A nanobody against a Geobacter nucleotidyltransferase-related protein

The target was a nucleotidyltransferase-related protein from Geobacter, possibly a single domain of it: MVCGKCEQGFPPVNLMDCDMEQLKTELAPIFAKYHDEIVAAYLFGSTASGLTSSLSDIDIAVLPRNTDKVSGATLKFHLYADLCRKLNRNDIDLMMMGLSGNLILNDEILRNGKLLYVTDHDARDDFELKVLHRCTDFKFQRRYAMGV

The starting nanobody, numbered sequentially like the target, was: QVQLQESGGGLVQPGGSLRLSCAASGFTSGFAVAGWFRQAPGKEREFVAASLSIADFTNYADSVKGRFTISTDNAKNTVYLQMNSLNSGDTAVYYCAADSDIRGKMDSAERYDYWGQGTQVTVSS

This is the structural model for those sequences.
Amino acid sequence: MVCGKCEQGFPPVNLMDCDMEQLKTELAPIFAKYHDEIVAAYLFGSTASGLTSSLSDIDIAVLPRNTDKVSGATLKFHLYADLCRKLNRNDIDLMMMGLSGNLILNDEILRNGKLLYVTDHDARDDFELKVLHRCTDFKFQRRYAMGV
Amino acid sequence: QVQLQESGGGLVQPGGSLRLSCAASGFTSGFAVAGWFRQAPGKEREFVAASLSIADFTNYADSVKGRFTISTDNAKNTVYLQMNSLNSGDTAVYYCAADSDIRGKMDSAERYDYWGQGTQVTVSS
């Protein structure tokens, strides 16, 4: 299968040529290495929607268990390296999800992204509710500022 | 405030070697990623090499693989580029770039917030 060739240094894999289950299987060992540090991982962007081109990027979002910036940064760098090695690419986009980040993008990932890995469904649900509350507050603040 | 300072450029004969250094200051926890780019007159800035500071991962442009080696000294917040077997195509201003975060592609100049002023490398007979 084309997805299995990344470990052999072959050209980058077009994810639309691979079953989503194949991608989950190939990436699972990487996420499992960090099982205690992540809550969930998602594929998002054009690759997740099935709209890929010959220049397609791989967009991965990870919800960390610890949202402390120092812990999150260290996790991000190690994940980035492991994912790049596994996929034989230097062009992945890795986003660490958190409430201080891009609220609209977080909401889109939670609604439309493809789940790659999950360790804690309750923690994921809690984050989803917090994002929803932040989106509601954001809309309220904009309406208030504009109405005054 | 983050500052990057390159050194080690100069004039060298074909087949010669140079070692570039880039000293970084002002990063609170050090840099996460650092790289080298180069720009020849009249050409777009192009990627040369990049390295992660805390994970063992490096990337090179095809044109320099096997000839150039990027390395880091995290204790000194310094990035090096060892350039061997230089040829006229390597003549350019070399720029150090670094960031405290990884925002996508390591080989894309627009993903780096901090840049040095550049150091000239000239390969001539």

All structures and binding effects described here were predicted by computation, and none was measured.

In the first trial, asparagine in place of the binder's Ile102 was predicted to make binding much weaker. This CDR3 isoleucine had rested against the target's Phe77 and Tyr80, its backbone hydrogen-bonded to Lys76. The variant could not be placed reliably, perhaps because a polar amide suited that aromatic surface poorly. The starting design remained the reference, the best so far.

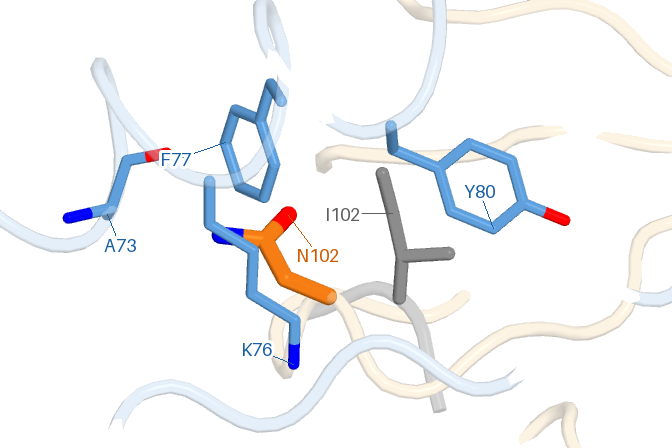
Asn102, overlaid on the earlier pose near the target's Lys76, Phe77 and Tyr80, with the old side chain gray, the new orange and the target blue. Here and below, any dashes link polar atoms that lie close in one sampled model; a bond that most other predictions lack is treated as absent in the text.

The second trial combined arginine in place of Ile54, serine in place of Thr58, arginine in place of Lys105 and asparagine in place of Asp107. The modelled interface bound better, and this variant became the reference. Arg105 exchanged lysine's salt bridge to the target's Asp57 for bridges to Asp59 and Asp93, and hydrogen-bonded to the Asp91 backbone. Asn107 kept the hydrogen bond to the target's Asn90, added a backbone pairing with it and touched Asp91. Arg54 stayed against the target's Phe77 and gained a backbone hydrogen bond with His78, while position 58 made no steady contact. The trial could not apportion credit.

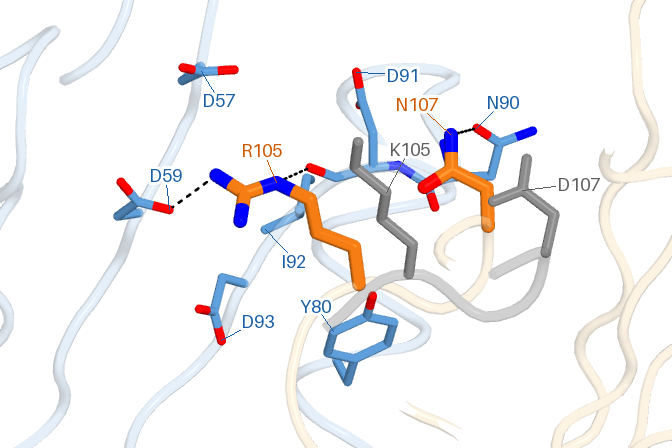
Arg105 and Asn107 with the target's Asp57, Asp59, Asn90, Asp91 and Asp93.

With tyrosine in place of Arg54, isoleucine in place of Phe57, alanine in place of Ser100 and asparagine in place of Asp101, predicted binding deteriorated sharply. No dependable complex emerged. In CDR2, Phe57 had covered the target's helical Ala81, Cys84 and Arg85, while Asp101 had formed a salt bridge with the target's Lys76. Losing either might have mattered.

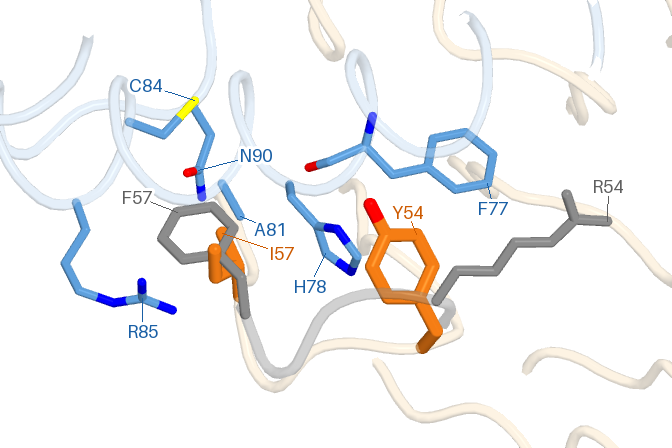
Ile57 and Tyr54 with the target's Phe77, Ala81, Cys84 and Arg85.

Given serine in place of Phe57 and glycine in place of Asn107, the nanobody was predicted to bind far worse. Its position became uncertain. The mutations removed both the ring lying on the target's helix and the amide beside the target's Asn90.

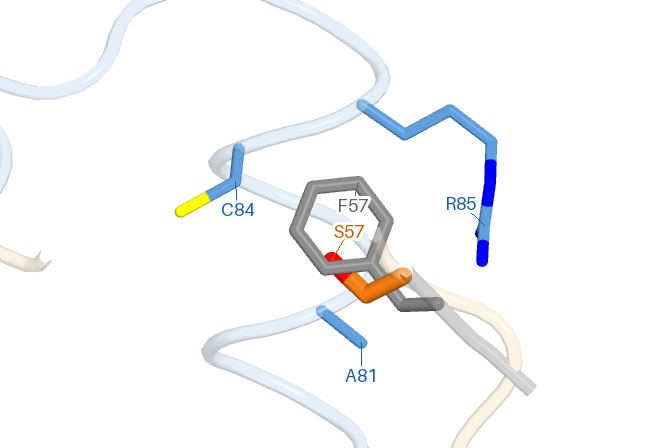
Ser57 with the target's Ala81, Cys84 and Arg85.

Isoleucine in place of Asp56, lysine in place of Phe57, proline in place of Gly104 and lysine in place of Asn107 were together expected to weaken binding greatly. No arrangement was convincing. Lysine may have been unwelcome near the target's Arg85, with which Asp56 had made a backbone hydrogen bond, and proline may have strained CDR3.

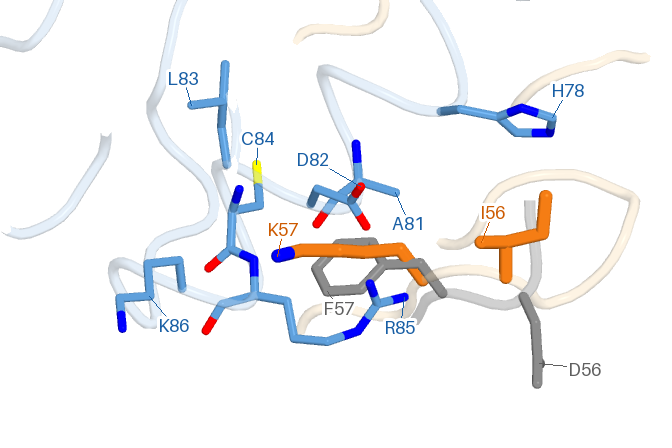
Lys57 and Ile56, overlaid on the earlier pose near the target's Ala81, Cys84 and Arg85.

The sixth trial introduced alanine in place of Val33, serine in place of Arg103, lysine in place of Arg105 and glutamate in place of Ala109, which made predicted binding much weaker. The binder found no reliable placement. Of the replaced residues, only Arg105 had steadily engaged the target.

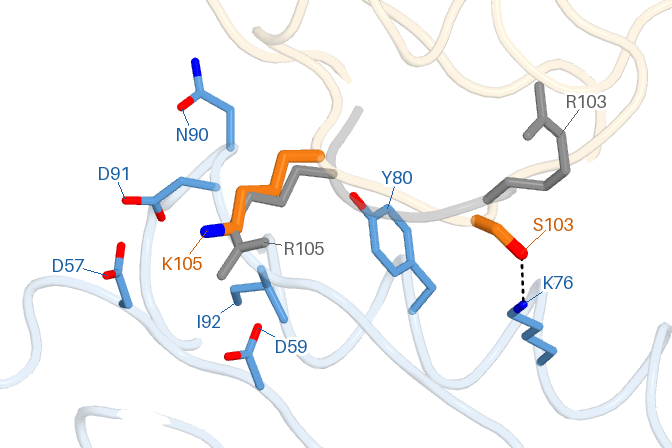
Lys105 and Ser103 with the target's Asp57, Asp59, Tyr80 and Asp91.

For the variant with only lysine in place of Arg105, the modelled interface bound worse. Lysine returned to the target's Asp57, giving up the bridges to Asp59 and Asp93 and the hydrogen bond to Asp91. Charge alone evidently did not suffice, probably because arginine's broad guanidinium group could reach several acceptors at once. The milder loss suggested that the other mutations had contributed in the sixth trial.

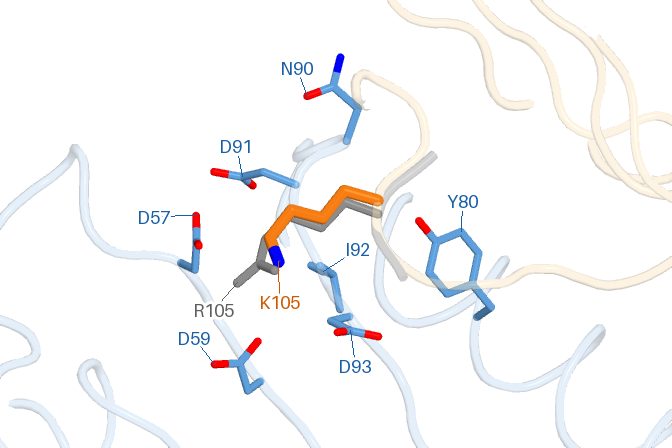
Lys105 with the target's Asp57, Asp59, Asp91 and Asp93.

With phenylalanine in place of Asp56, glycine in place of Phe57, glycine in place of Ser100 and methionine in place of Ile102, computed binding fell steeply. The complex was left undefined. Ser100 had only grazed the target's Phe77, so disturbed packing at binder positions 57 and 102 seemed a likelier cause.

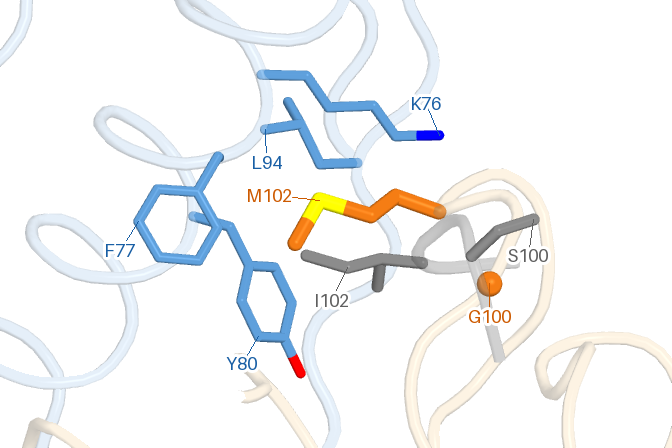
Met102 and Gly100 with the target's Lys76, Phe77 and Tyr80.

Carrying tyrosine in place of Arg54, glycine in place of Phe57, histidine in place of Ile102 and tyrosine in place of Arg105, the nanobody was predicted to bind far worse. No trustworthy structure resulted. Much of the packing on the target's helix was altered, and tyrosine could not form arginine's salt bridges.

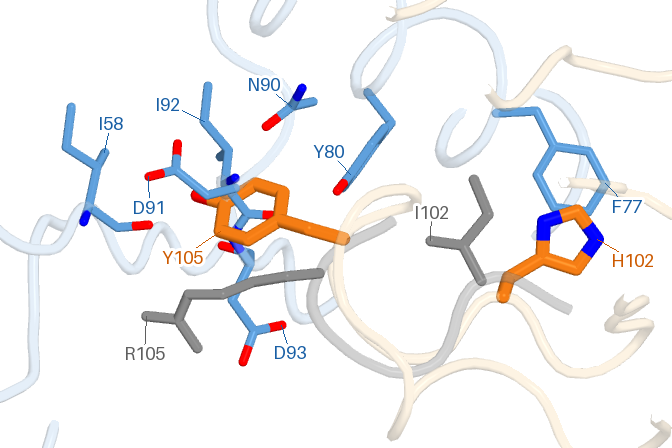
Tyr105 and His102, overlaid on the earlier pose near the target's Phe77, Tyr80, Asp91 and Asp93.

Serine in place of Arg54 and glutamate in place of Phe57 were expected to weaken binding severely. The binder's placement was again doubtful. Any attraction between glutamate and the target's Arg85 apparently could not offset the surface lost against Phe77, Ala81 and Cys84.

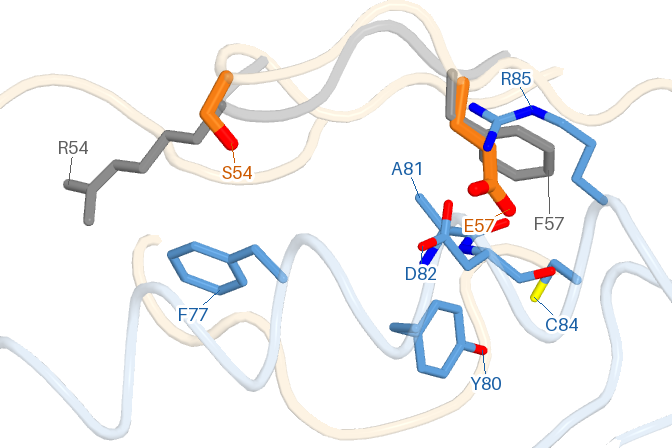
Glu57 and Ser54, overlaid on the earlier pose near the target's Phe77, Ala81, Cys84 and Arg85.

In the eleventh trial, glutamine in place of Phe57 and methionine in place of Asn59 made predicted binding much weaker. No clear binding mode remained. Besides the loss of the ring, methionine could not reproduce the amide hydrogen bonding available to the binder's Asn59, which had engaged the target's Asn90.

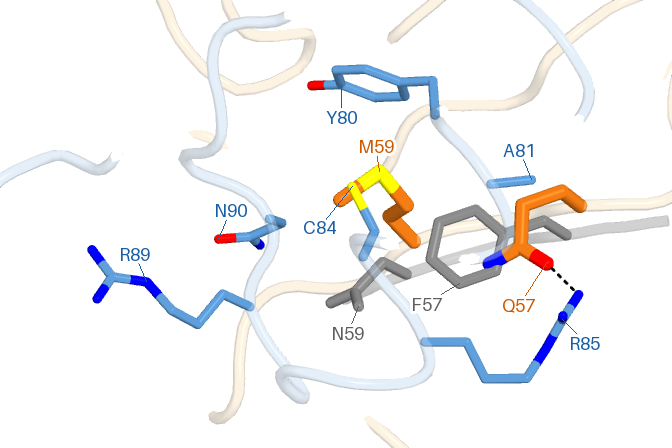
Gln57 and Met59 with the target's Ala81, Cys84, Arg85 and Asn90.

For the variant with leucine in place of Ala32, arginine in place of Asp56, leucine in place of Asp101 and tyrosine in place of Ile102, the modelled interface bound far worse. Its geometry was unresolved. Ala32, in CDR1, and Ile102 had both touched the target's Phe77, where larger residues may have caused crowding. Leucine at 101 also ruled out the salt bridge to the target's Lys76.

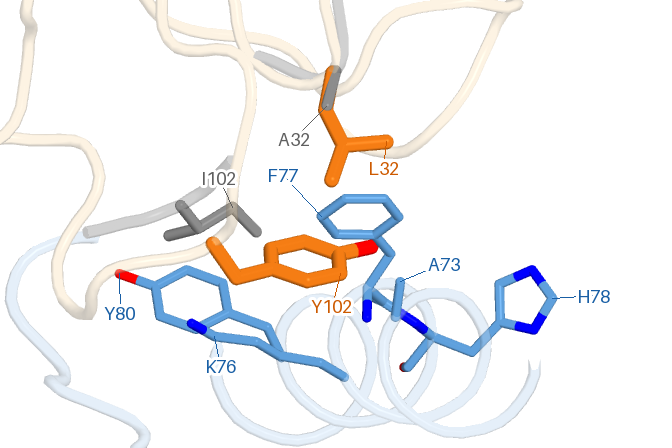
Tyr102 and Leu32, overlaid on the earlier pose near the target's Lys76, Phe77 and Tyr80.

With methionine in place of Asn107, predicted binding deteriorated greatly. This mutation alone left the complex uncertain. Aspartate and asparagine had both hydrogen-bonded to the target's Asn90, suggesting that this loop called for a short polar partner.

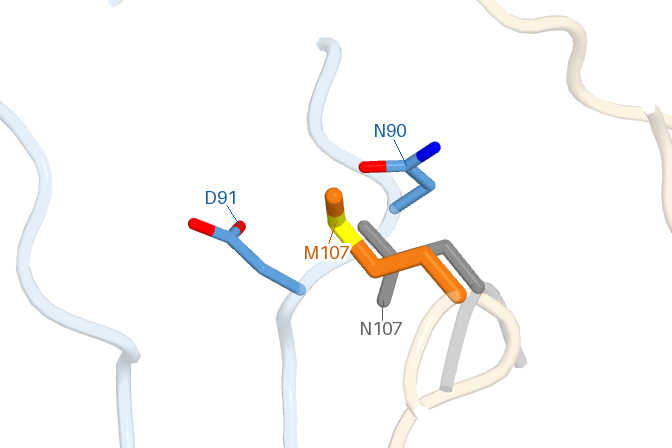
Met107 with the target's Asn90 and Asp91.

Given tyrosine in place of Arg111, the nanobody was predicted to bind better, and this variant became the reference. Neither residue at this CDR3 position steadily touched the target. Elsewhere, the binder's Arg105 gained contact with the target's Asp57, and its Met106 lost packing against Tyr80. These shifts did not clearly explain the gain.

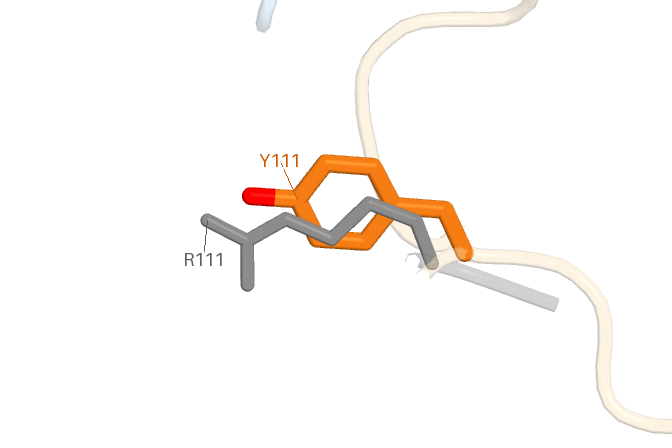
Tyr111, with no target residue close enough to be drawn.

Glycine in place of Asp56 and alanine in place of Asp113 were expected to improve binding, and both entered the reference. Position 56 only brushed the target's Arg85 before and after, and position 113 made no steady contact. The binder's Ile102 newly leaned on the target's Lys76, but the cause of the gain remained unclear.

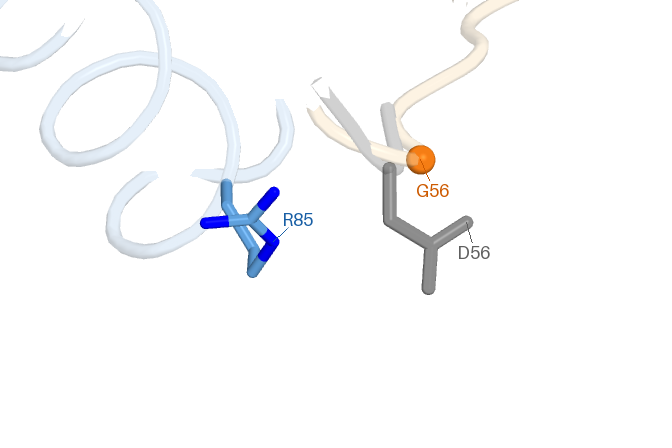
Gly56 with the target's Arg85.

In the sixteenth trial, serine in place of Gly104 made predicted binding weaker. Glycine had only skimmed the target's Tyr80, Ile92 and Asp93. Serine gained a backbone hydrogen bond with Tyr80 and a hydrogen bond to Asp93, but the binder's Ile102 lost its packing on Lys76. The new bonds may not have repaid the loss of glycine's compactness and backbone freedom.

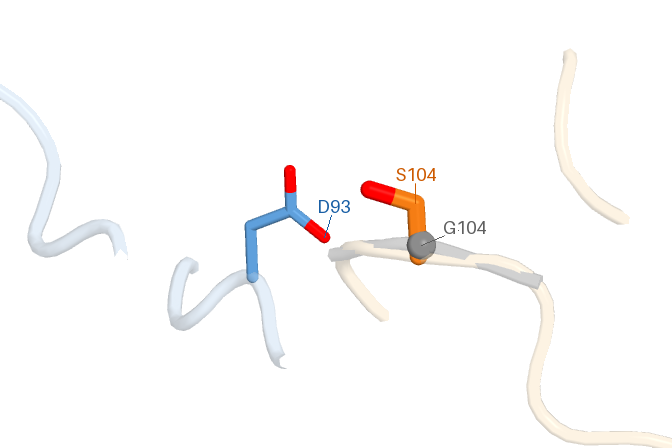
Ser104 with the target's Asp93.

For the variant with leucine in place of Arg54, the modelled interface bound far worse. Leucine still met the target's Phe77, but the binder's Ala55 lost contact with that ring, and its Ile102 no longer lay against Lys76. Arginine's reach or its attraction to an aromatic face may have helped, though the contacts hardly explained so large a loss.

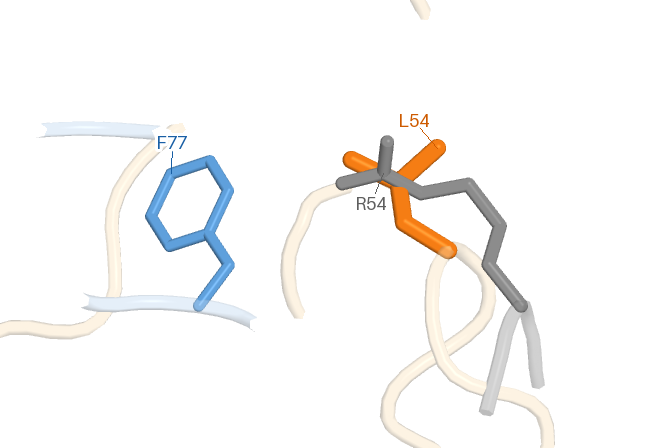
Leu54 with the target's Phe77.

With methionine in place of Ile102, computed binding deteriorated sharply. Methionine retained the contacts with the target's Lys76, Phe77 and Tyr80, while CDR2 contacts shifted and the binder's Asn59 lost a hydrogen bond to the target's Asn88. Since asparagine had also fared badly, isoleucine's rigid, branched shape probably mattered along with its hydrophobicity.

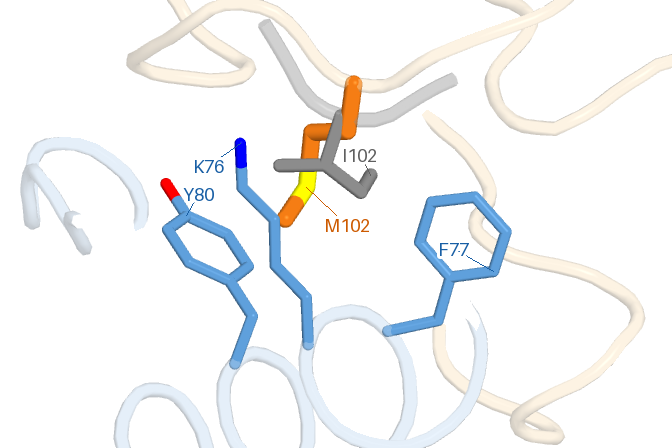
Met102 with the target's Lys76, Phe77 and Tyr80.

The best design came from the fifteenth trial and was predicted, with a confidently modelled interface, to bind far better than the start. It carried the mutations to Arg54, Gly56, Ser58, Arg105, Asn107, Tyr111 and Ala113: QVQLQESGGGLVQPGGSLRLSCAASGFTSGFAVAGWFRQAPGKEREFVAASLSRAGFSNYADSVKGRFTISTDNAKNTVYLQMNSLNSGDTAVYYCAADSDIRGRMNSAEYYAYWGQGTQVTVSS

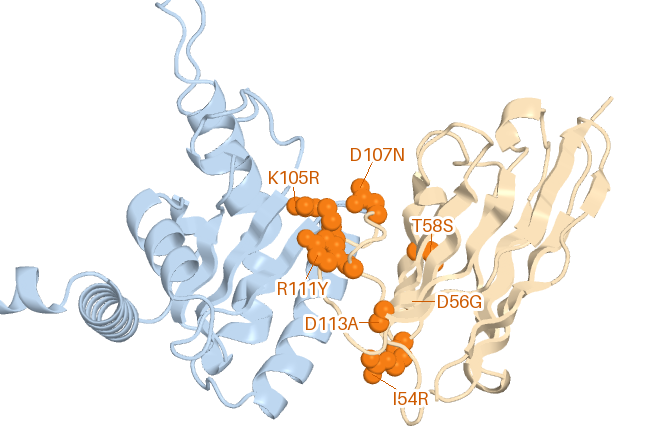
The final complex, with the target pale blue, the binder pale orange and the side chains that differ from the start as orange spheres.

The predictions favored a binder that fitted the target's helix closely and met the adjoining acidic and polar residues with matching groups. Around the target's Phe77 and Tyr80, they favored isoleucine at binder position 102 and arginine at 54. The binder's Phe57, over Cys84 and Arg85, seemed worth keeping, although it was never replaced alone. The target's Asp59 and Asp91 were best served by arginine at 105, and its Asn90 by asparagine at 107, accompanied by the binder's Asn59. Tyrosine at 111 and the pairing of Gly56 with Ala113 helped without evident direct contacts. The mutations to avoid were asparagine or methionine at 102, leucine at 54, lysine at 105, methionine at 107 and even a side chain as small as serine's at 104.